User: The target is a putative PIN family toxin from a Pseudomonadota toxin-antitoxin system: MHSDYLVIDTNILISGLLFPKSNPNLAVKKALLGYTICVSQATFDEFLEVSARPKFAKYFSIQEREEFIANLLDAVKFVEIKETITDCQDPKDNKFLEVAISAKAKYLVTGDKKDLLSMNPYRNVEIISVSEFLAETR

The starting binder is a nanobody: EVQLVESGGGLVQPGGSLRLSCAASGYTDSIFIEGWYRQAPGKGREFVAAIIRSGYTAYADSVKGRFTISRDNSKNTVYLQMNSLRAEDTAVYYCAAARDGDGRFKYWGQGTQVTVSS

Modelled complex:
Amino acid sequence: MHSDYLVIDTNILISGLLFPKSNPNLAVKKALLGYTICVSQATFDEFLEVSARPKFAKYFSIQEREEFIANLLDAVKFVEIKETITDCQDPKDNKFLEVAISAKAKYLVTGDKKDLLSMNPYRNVEIISVSEFLAETR
Amino acid sequence: EVQLVESGGGLVQPGGSLRLSCAASGYTDSIFIEGWYRQAPGKGREFVAAIIRSGYTAYADSVKGRFTISRDNSKNTVYLQMNSLRAEDTAVYYCAAARDGDGRFKYWGQGTQVTVSS
């Protein structure tokens, strides 16, 4: 059976790895069980950068961060970006749209970013919140 | 402050093998992840493989079972053993690295050409 593709914004992915039983954690677990999480070089680089910031790095040791990154690398699909997107009001978020479109993802799961959520639906991609993703039934 | 130099590229027949090397120099003690990316003409850069300081490895689906990434810590060198090469593997292969504090793949090599042709 073929799994659908999914994109998760960086802060949700990091929070999901850091905070057990949180809504982001439940969403990442659901994604890992029922979907293929897609990343690009740019979104993976952002994950590396944001997870190294003091506000997140204080929650895990260097070894724990390495284990999170290893587990993520083992689970994700790196996709080739096929088009440049400039449609999001926050230019930093265009990279998530680029992955979602290039991978033909079913969902882009994002926090309370009004700029991304207000763009739903984006072509054939549903841009949904963590709460909406957790409520979703396949 | 970290320099990466790839070597080992070349021309090979389909089904053949090559081993790429990525020698790291400079301030290498804090490198926590190294990877290989490739770029074919007219295409975007594509992930190939990565290795974490702890020894974990990851591969793109297109190369699983054919490519193996490994590291020799005594030489600060990462290898990509490429077996059962196909025409679709033709690309410039780039080594990349990130240190603990950098937060992204900050260091890139110059690239080495791999051409798979009859």

Where is the site?

Advisor: It is a mostly helical face of the target, including hydrophobic L48, I62, I69 and L73, charged E49, R65, E66 and D74, and strand residues K77 and F78. Numbering is sequential along each chain, without an antibody scheme. All structures and outcomes here come from computational prediction, with nothing measured in a lab. The starting nanobody, our current lead, has no reliable placement on the target.

User: Characterise the effect of T57A+A58G on binding.

Advisor: Unfavourable: predicted binding suffers. Both replacements trim CDR2 side chains, but neither design docks convincingly, so contacts cannot explain the loss.

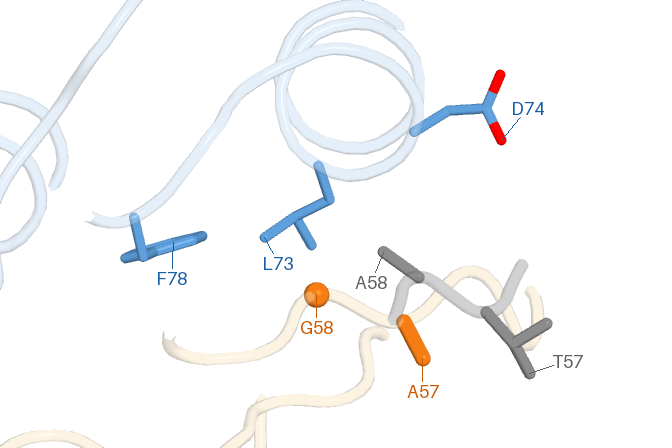
T57A+A58G near target L73, D74 and F78, with old side chains gray, new ones orange and target residues blue. Dashes in these pictures mark polar contacts in a single prediction; only those that persist from model to model count as bonds in the text.

User: Does T57A+A98L make the binder less effective?

Advisor: Yes, it is predicted to be less effective. Trimming CDR2 while enlarging a hydrophobic side chain in CDR3 leaves the placement uncertain, with no contacts to interpret. The starting design stays.

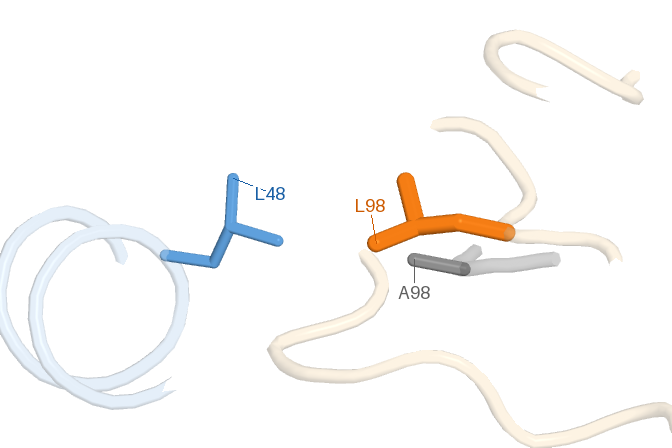
A98L beside target L48.

User: Would Y56K+A98L+D100R hurt how this binder sticks?

Advisor: No, it is predicted to help greatly, and this design becomes the current lead. A defined pose appears. In CDR2, K56 rests against target A70, hydrogen-bonds to N71 and forms a salt bridge with D74. In CDR3, R100 lies against target I62 and E66, pairing with the latter's charge, while L98 grazes target L48. Positive side chains plausibly suit these acidic spots, where D100 could have been repelled, though no replacement earns the credit alone.

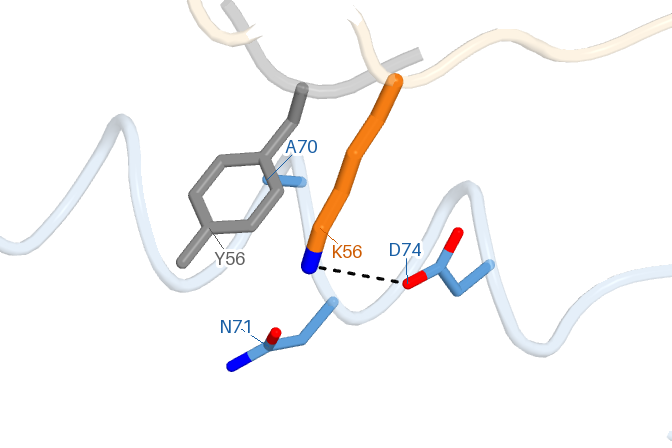
Y56K with target A70, N71 and D74.

User: With K56R+D102S+G103N, would the binder hold on more firmly?

Advisor: No, about as firmly as before in the prediction, so the current lead stands. R56 keeps lysine's contacts and adds a salt bridge to target E67. In CDR3, positions 102 and 103 retain their hydrogen bonds to target R65 and E49; these use the binder's backbone, which may explain the tolerance. Binder F105 gains contact with target L48, while R100 loses target I62.

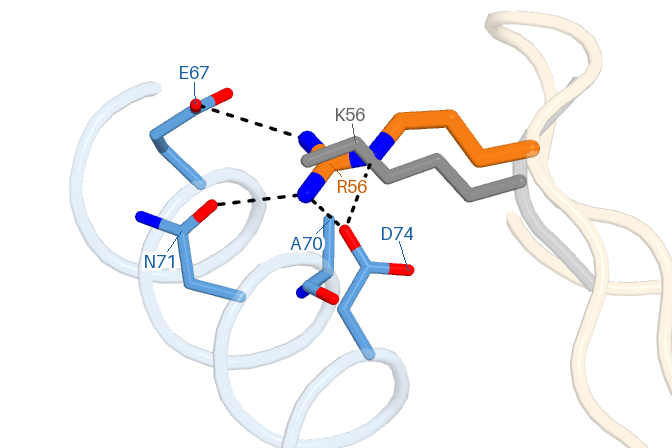
K56R with target E67, A70, N71 and D74.

User: Is A58T+R100N predicted to strengthen or weaken binding?

Advisor: It is predicted to weaken it sharply. T58 meets target L73 as alanine does. N100 still touches target I62 and E66, but a hydrogen bond replaces the salt bridge. Losing that charge is a plausible cause, even though binder R53 now pairs with target E66; the bulkier T58 may also contribute.

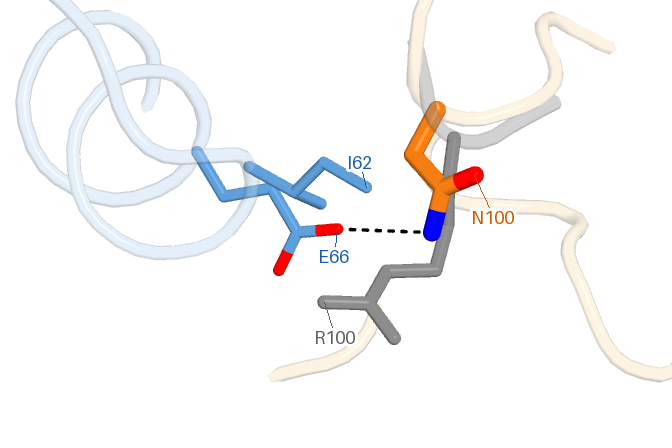
R100N with target I62 and E66.

User: I need a binder at least as good as the current lead. Does R100S+G101M+G103V clear that bar?

Advisor: No, it is predicted to fall far short, and the pose becomes unreliable. Serine cannot form R100's salt bridge. Binder G101 sits lightly against target A52, I62 and R65, and G103 bonds to target E49's backbone, so enlarging both glycines could also crowd or stiffen CDR3.

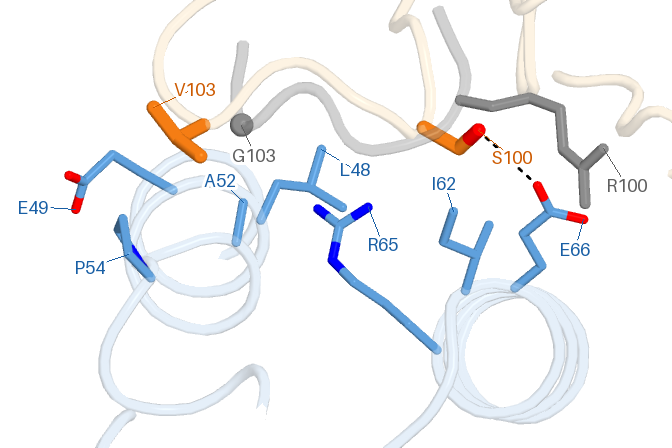
G103V and R100S amid target residues including E49, A52, I62 and E66.

User: Characterise the effect of F32H+R100Y.

Advisor: Very unfavourable: predicted binding suffers heavily. In CDR1, F32 lies against target E66 and I69; histidine instead meets I62 and E66, hydrogen-bonding to the latter. Y100 keeps target I62 but loses E66 and the salt bridge. The binder shifts, gaining contacts with target I69 and L73 while its framework loses packing against target Q41 and K77. The new contacts apparently do not compensate.

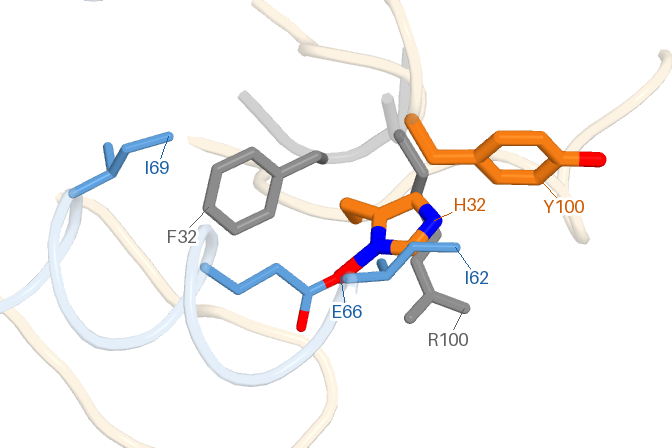
F32H+R100Y with target I62, E66 and I69.

User: Does Y59W+G103M render the binder less effective?

Advisor: Yes, much less effective, as modelled. W59 in CDR2 only brushes target F78, as tyrosine does. M103 keeps the backbone bond to target E49 and adds packing against E49 and A52. These contacts do not explain the drop, though the extra bulk might impose strain.

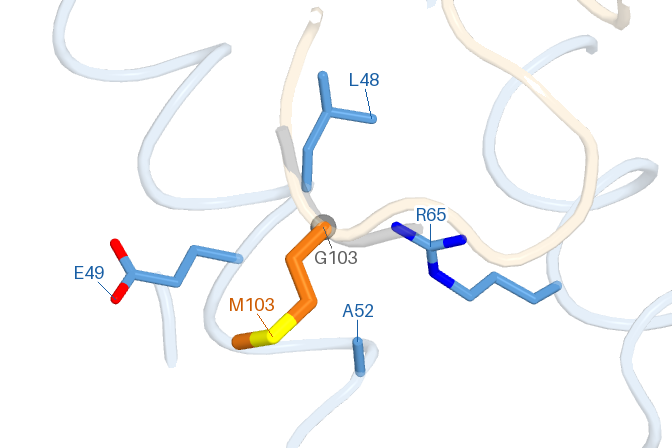
G103M with target L48, E49, A52 and R65.

User: Would F32Y+Y59L+G103S hurt binding?

Advisor: Yes, it is predicted to hurt. Y32 keeps phenylalanine's packing and adds a hydrogen bond to target E66's backbone, L59 drifts off target F78, and S103 preserves the bond to target E49. Contacts form with target E80 and L48, but K56 loses target A70 and R100 loses target I62. Those losses may outweigh the gains.

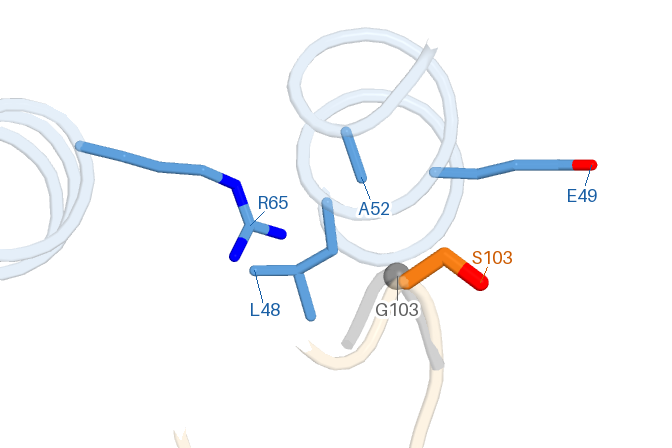
G103S with target L48, E49, A52 and R65.

User: Would L98I+R100Y give a firmer hold?

Advisor: No, the expected hold is far weaker, with no dependable pose. L98 has only a faint contact with target L48 to lose, whereas R100 has its salt bridge to target E66. Arginine's removal is therefore the likelier cause, although it is not isolated.

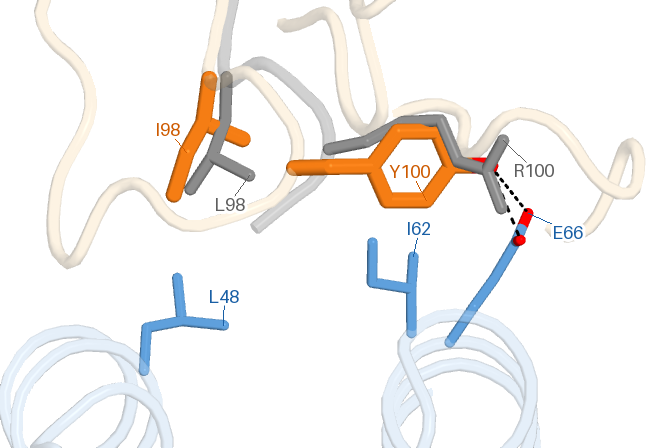
L98I+R100Y with target L48, I62 and E66.

User: On the current lead, is T57A+A58G predicted to strengthen or weaken binding?

Advisor: It is predicted to strengthen it, and both replacements carry forward. T57 has no consistent contact, whereas A57 grazes target L73. G58 trades alanine's packing against target L73 for light touches on L73 and F78. Framework E46 no longer sits near target E80, possibly easing repulsion, though binder D61 loses packing against target K77. The same pair sets the starting design back, so its value seems to depend on the rest of the interface.

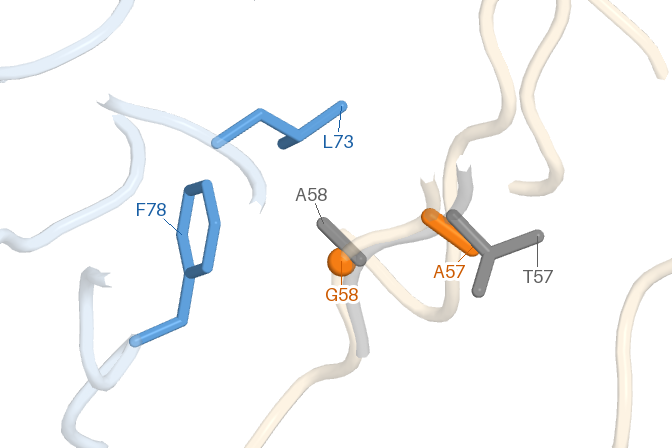
T57A+A58G with target L73 and F78.

User: Does A50V+Y59L at least match the current lead?

Advisor: Yes, it surpasses it in the prediction and becomes the current lead. In CDR2, V50 keeps alanine's light contact with target L73 and also reaches F78, which L59 brushes as tyrosine does. Binder I33 gains packing against target L48, and I52 against target L73. K56 loses its hydrogen bond to target N71, while its salt bridge to D74 shows up anew. A better hydrophobic fit may be responsible, but Y59L also appears in an unfavourable design, so the credit stays with the pair.

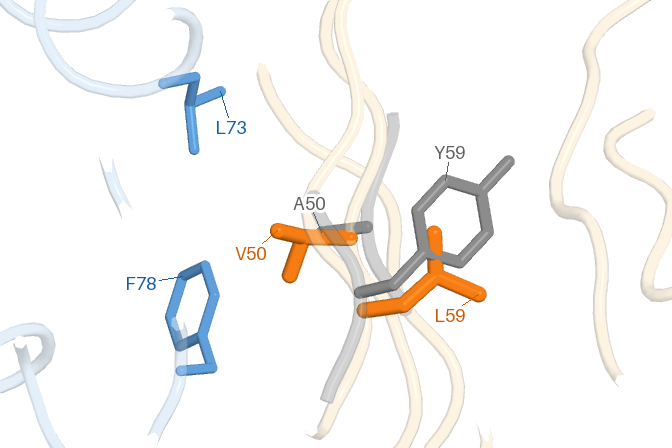
A50V+Y59L with target L73 and F78.

User: Characterise the effect of I52L+L98I+D102H.

Advisor: Unfavourable: computed binding suffers. L52 in CDR2 adds target I69 to the existing A70 and L73 contacts. I98 still grazes target L48, and H102 keeps the backbone bond to target R65. R100 loses its packing against target E66, which may be the cost of altering its neighbours.

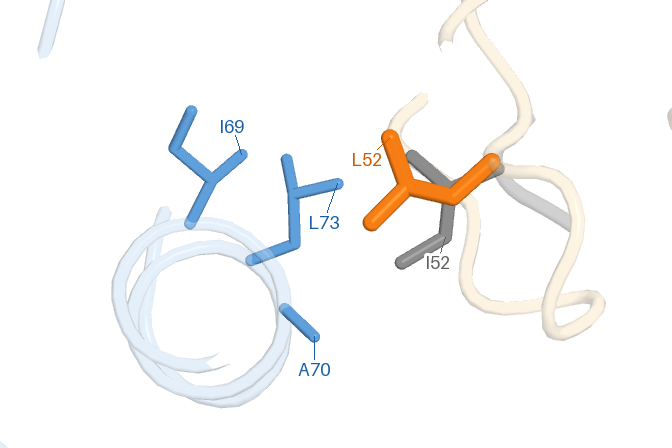
I52L with target I69, A70 and L73.

User: Does R100T+F105Q make the binder less effective?

Advisor: Yes, far less effective by prediction, and its placement becomes uncertain. Threonine cannot supply arginine's charge to target E66, and glutamine replaces a CDR3 ring that lightly touches target L48. Either loss could matter.

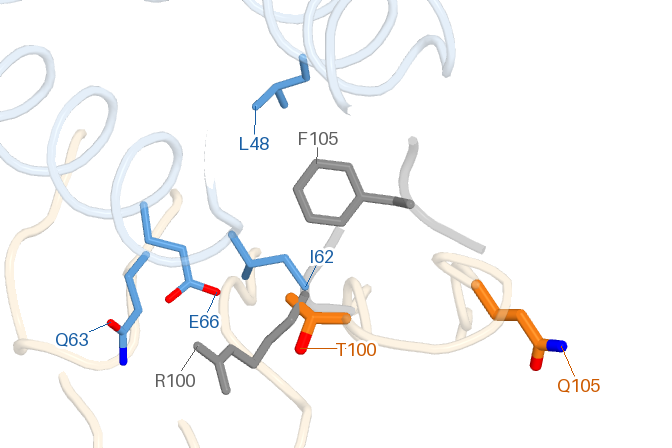
R100T+F105Q overlaid on the current lead's pose, with target L48, I62, Q63 and E66.

User: Would D102N+G103F hurt how it sticks?

Advisor: Yes, it is predicted to hurt badly. N102 loses the backbone hydrogen bond to target R65, merely skimming R65 and A52. F103 keeps its bond to target E49 and presses against E49 and A52, while framework Y37 gains target Q41. As with methionine, bulk at 103 may distort the loop despite adding contact.

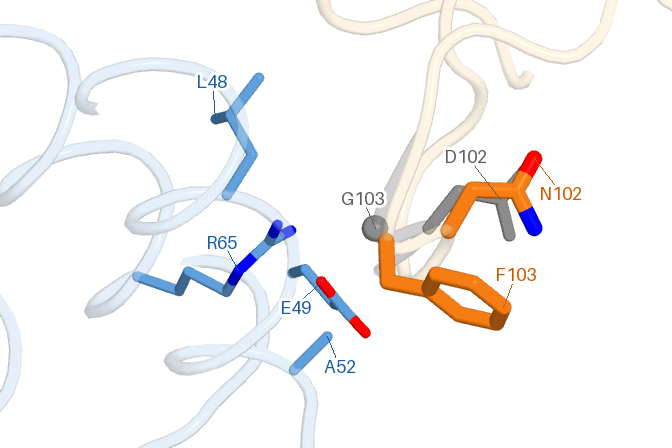
D102N+G103F with target L48, E49, A52 and R65.

User: Which design is best overall, and what does this target want?

Advisor: The best carries A50V+Y56K+T57A+A58G+Y59L+A98L+D100R, with a confidently modelled interface and far better predicted binding than the start: EVQLVESGGGLVQPGGSLRLSCAASGYTDSIFIEGWYRQAPGKGREFVAVIIRSGKAGLADSVKGRFTISRDNSKNTVYLQMNSLRAEDTAVYYCAALRRGDGRFKYWGQGTQVTVSS

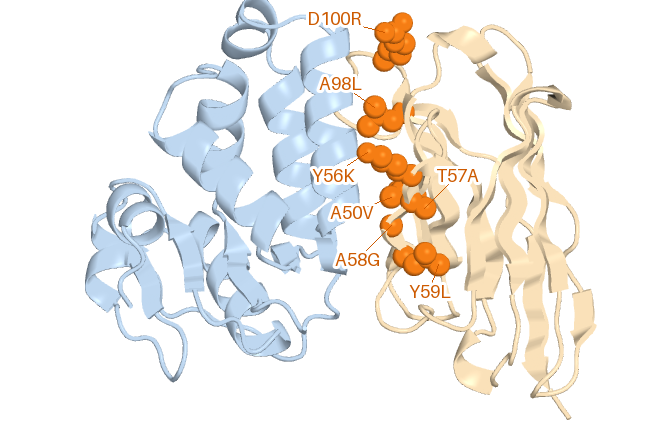
The final complex, with the target pale blue, the binder pale orange and side chains that differ from the start as orange spheres.

The predictions favour positive side chains facing the target's acids: lysine, or possibly arginine, at binder position 56 for target D74, and arginine at 100 for target E66. They also favour hydrophobic packing, with binder F32 on target I69, I33 on L48, I52 on A70 and L73, and framework F47 on Q41 and F78. Binder D61 adds a salt bridge to target K77. Once the pose is established, small residues at binder 57 and 58 suit the surface around target L73 and F78, as does the pair V50 and L59.

Binder positions 102 and 103 bond through their backbones to target R65 and E49, and tolerate serine and asparagine respectively alongside K56R. The predictions argue against replacing R100 or putting a large hydrophobic side chain at 103: every such design fares far worse, although each also carries other replacements.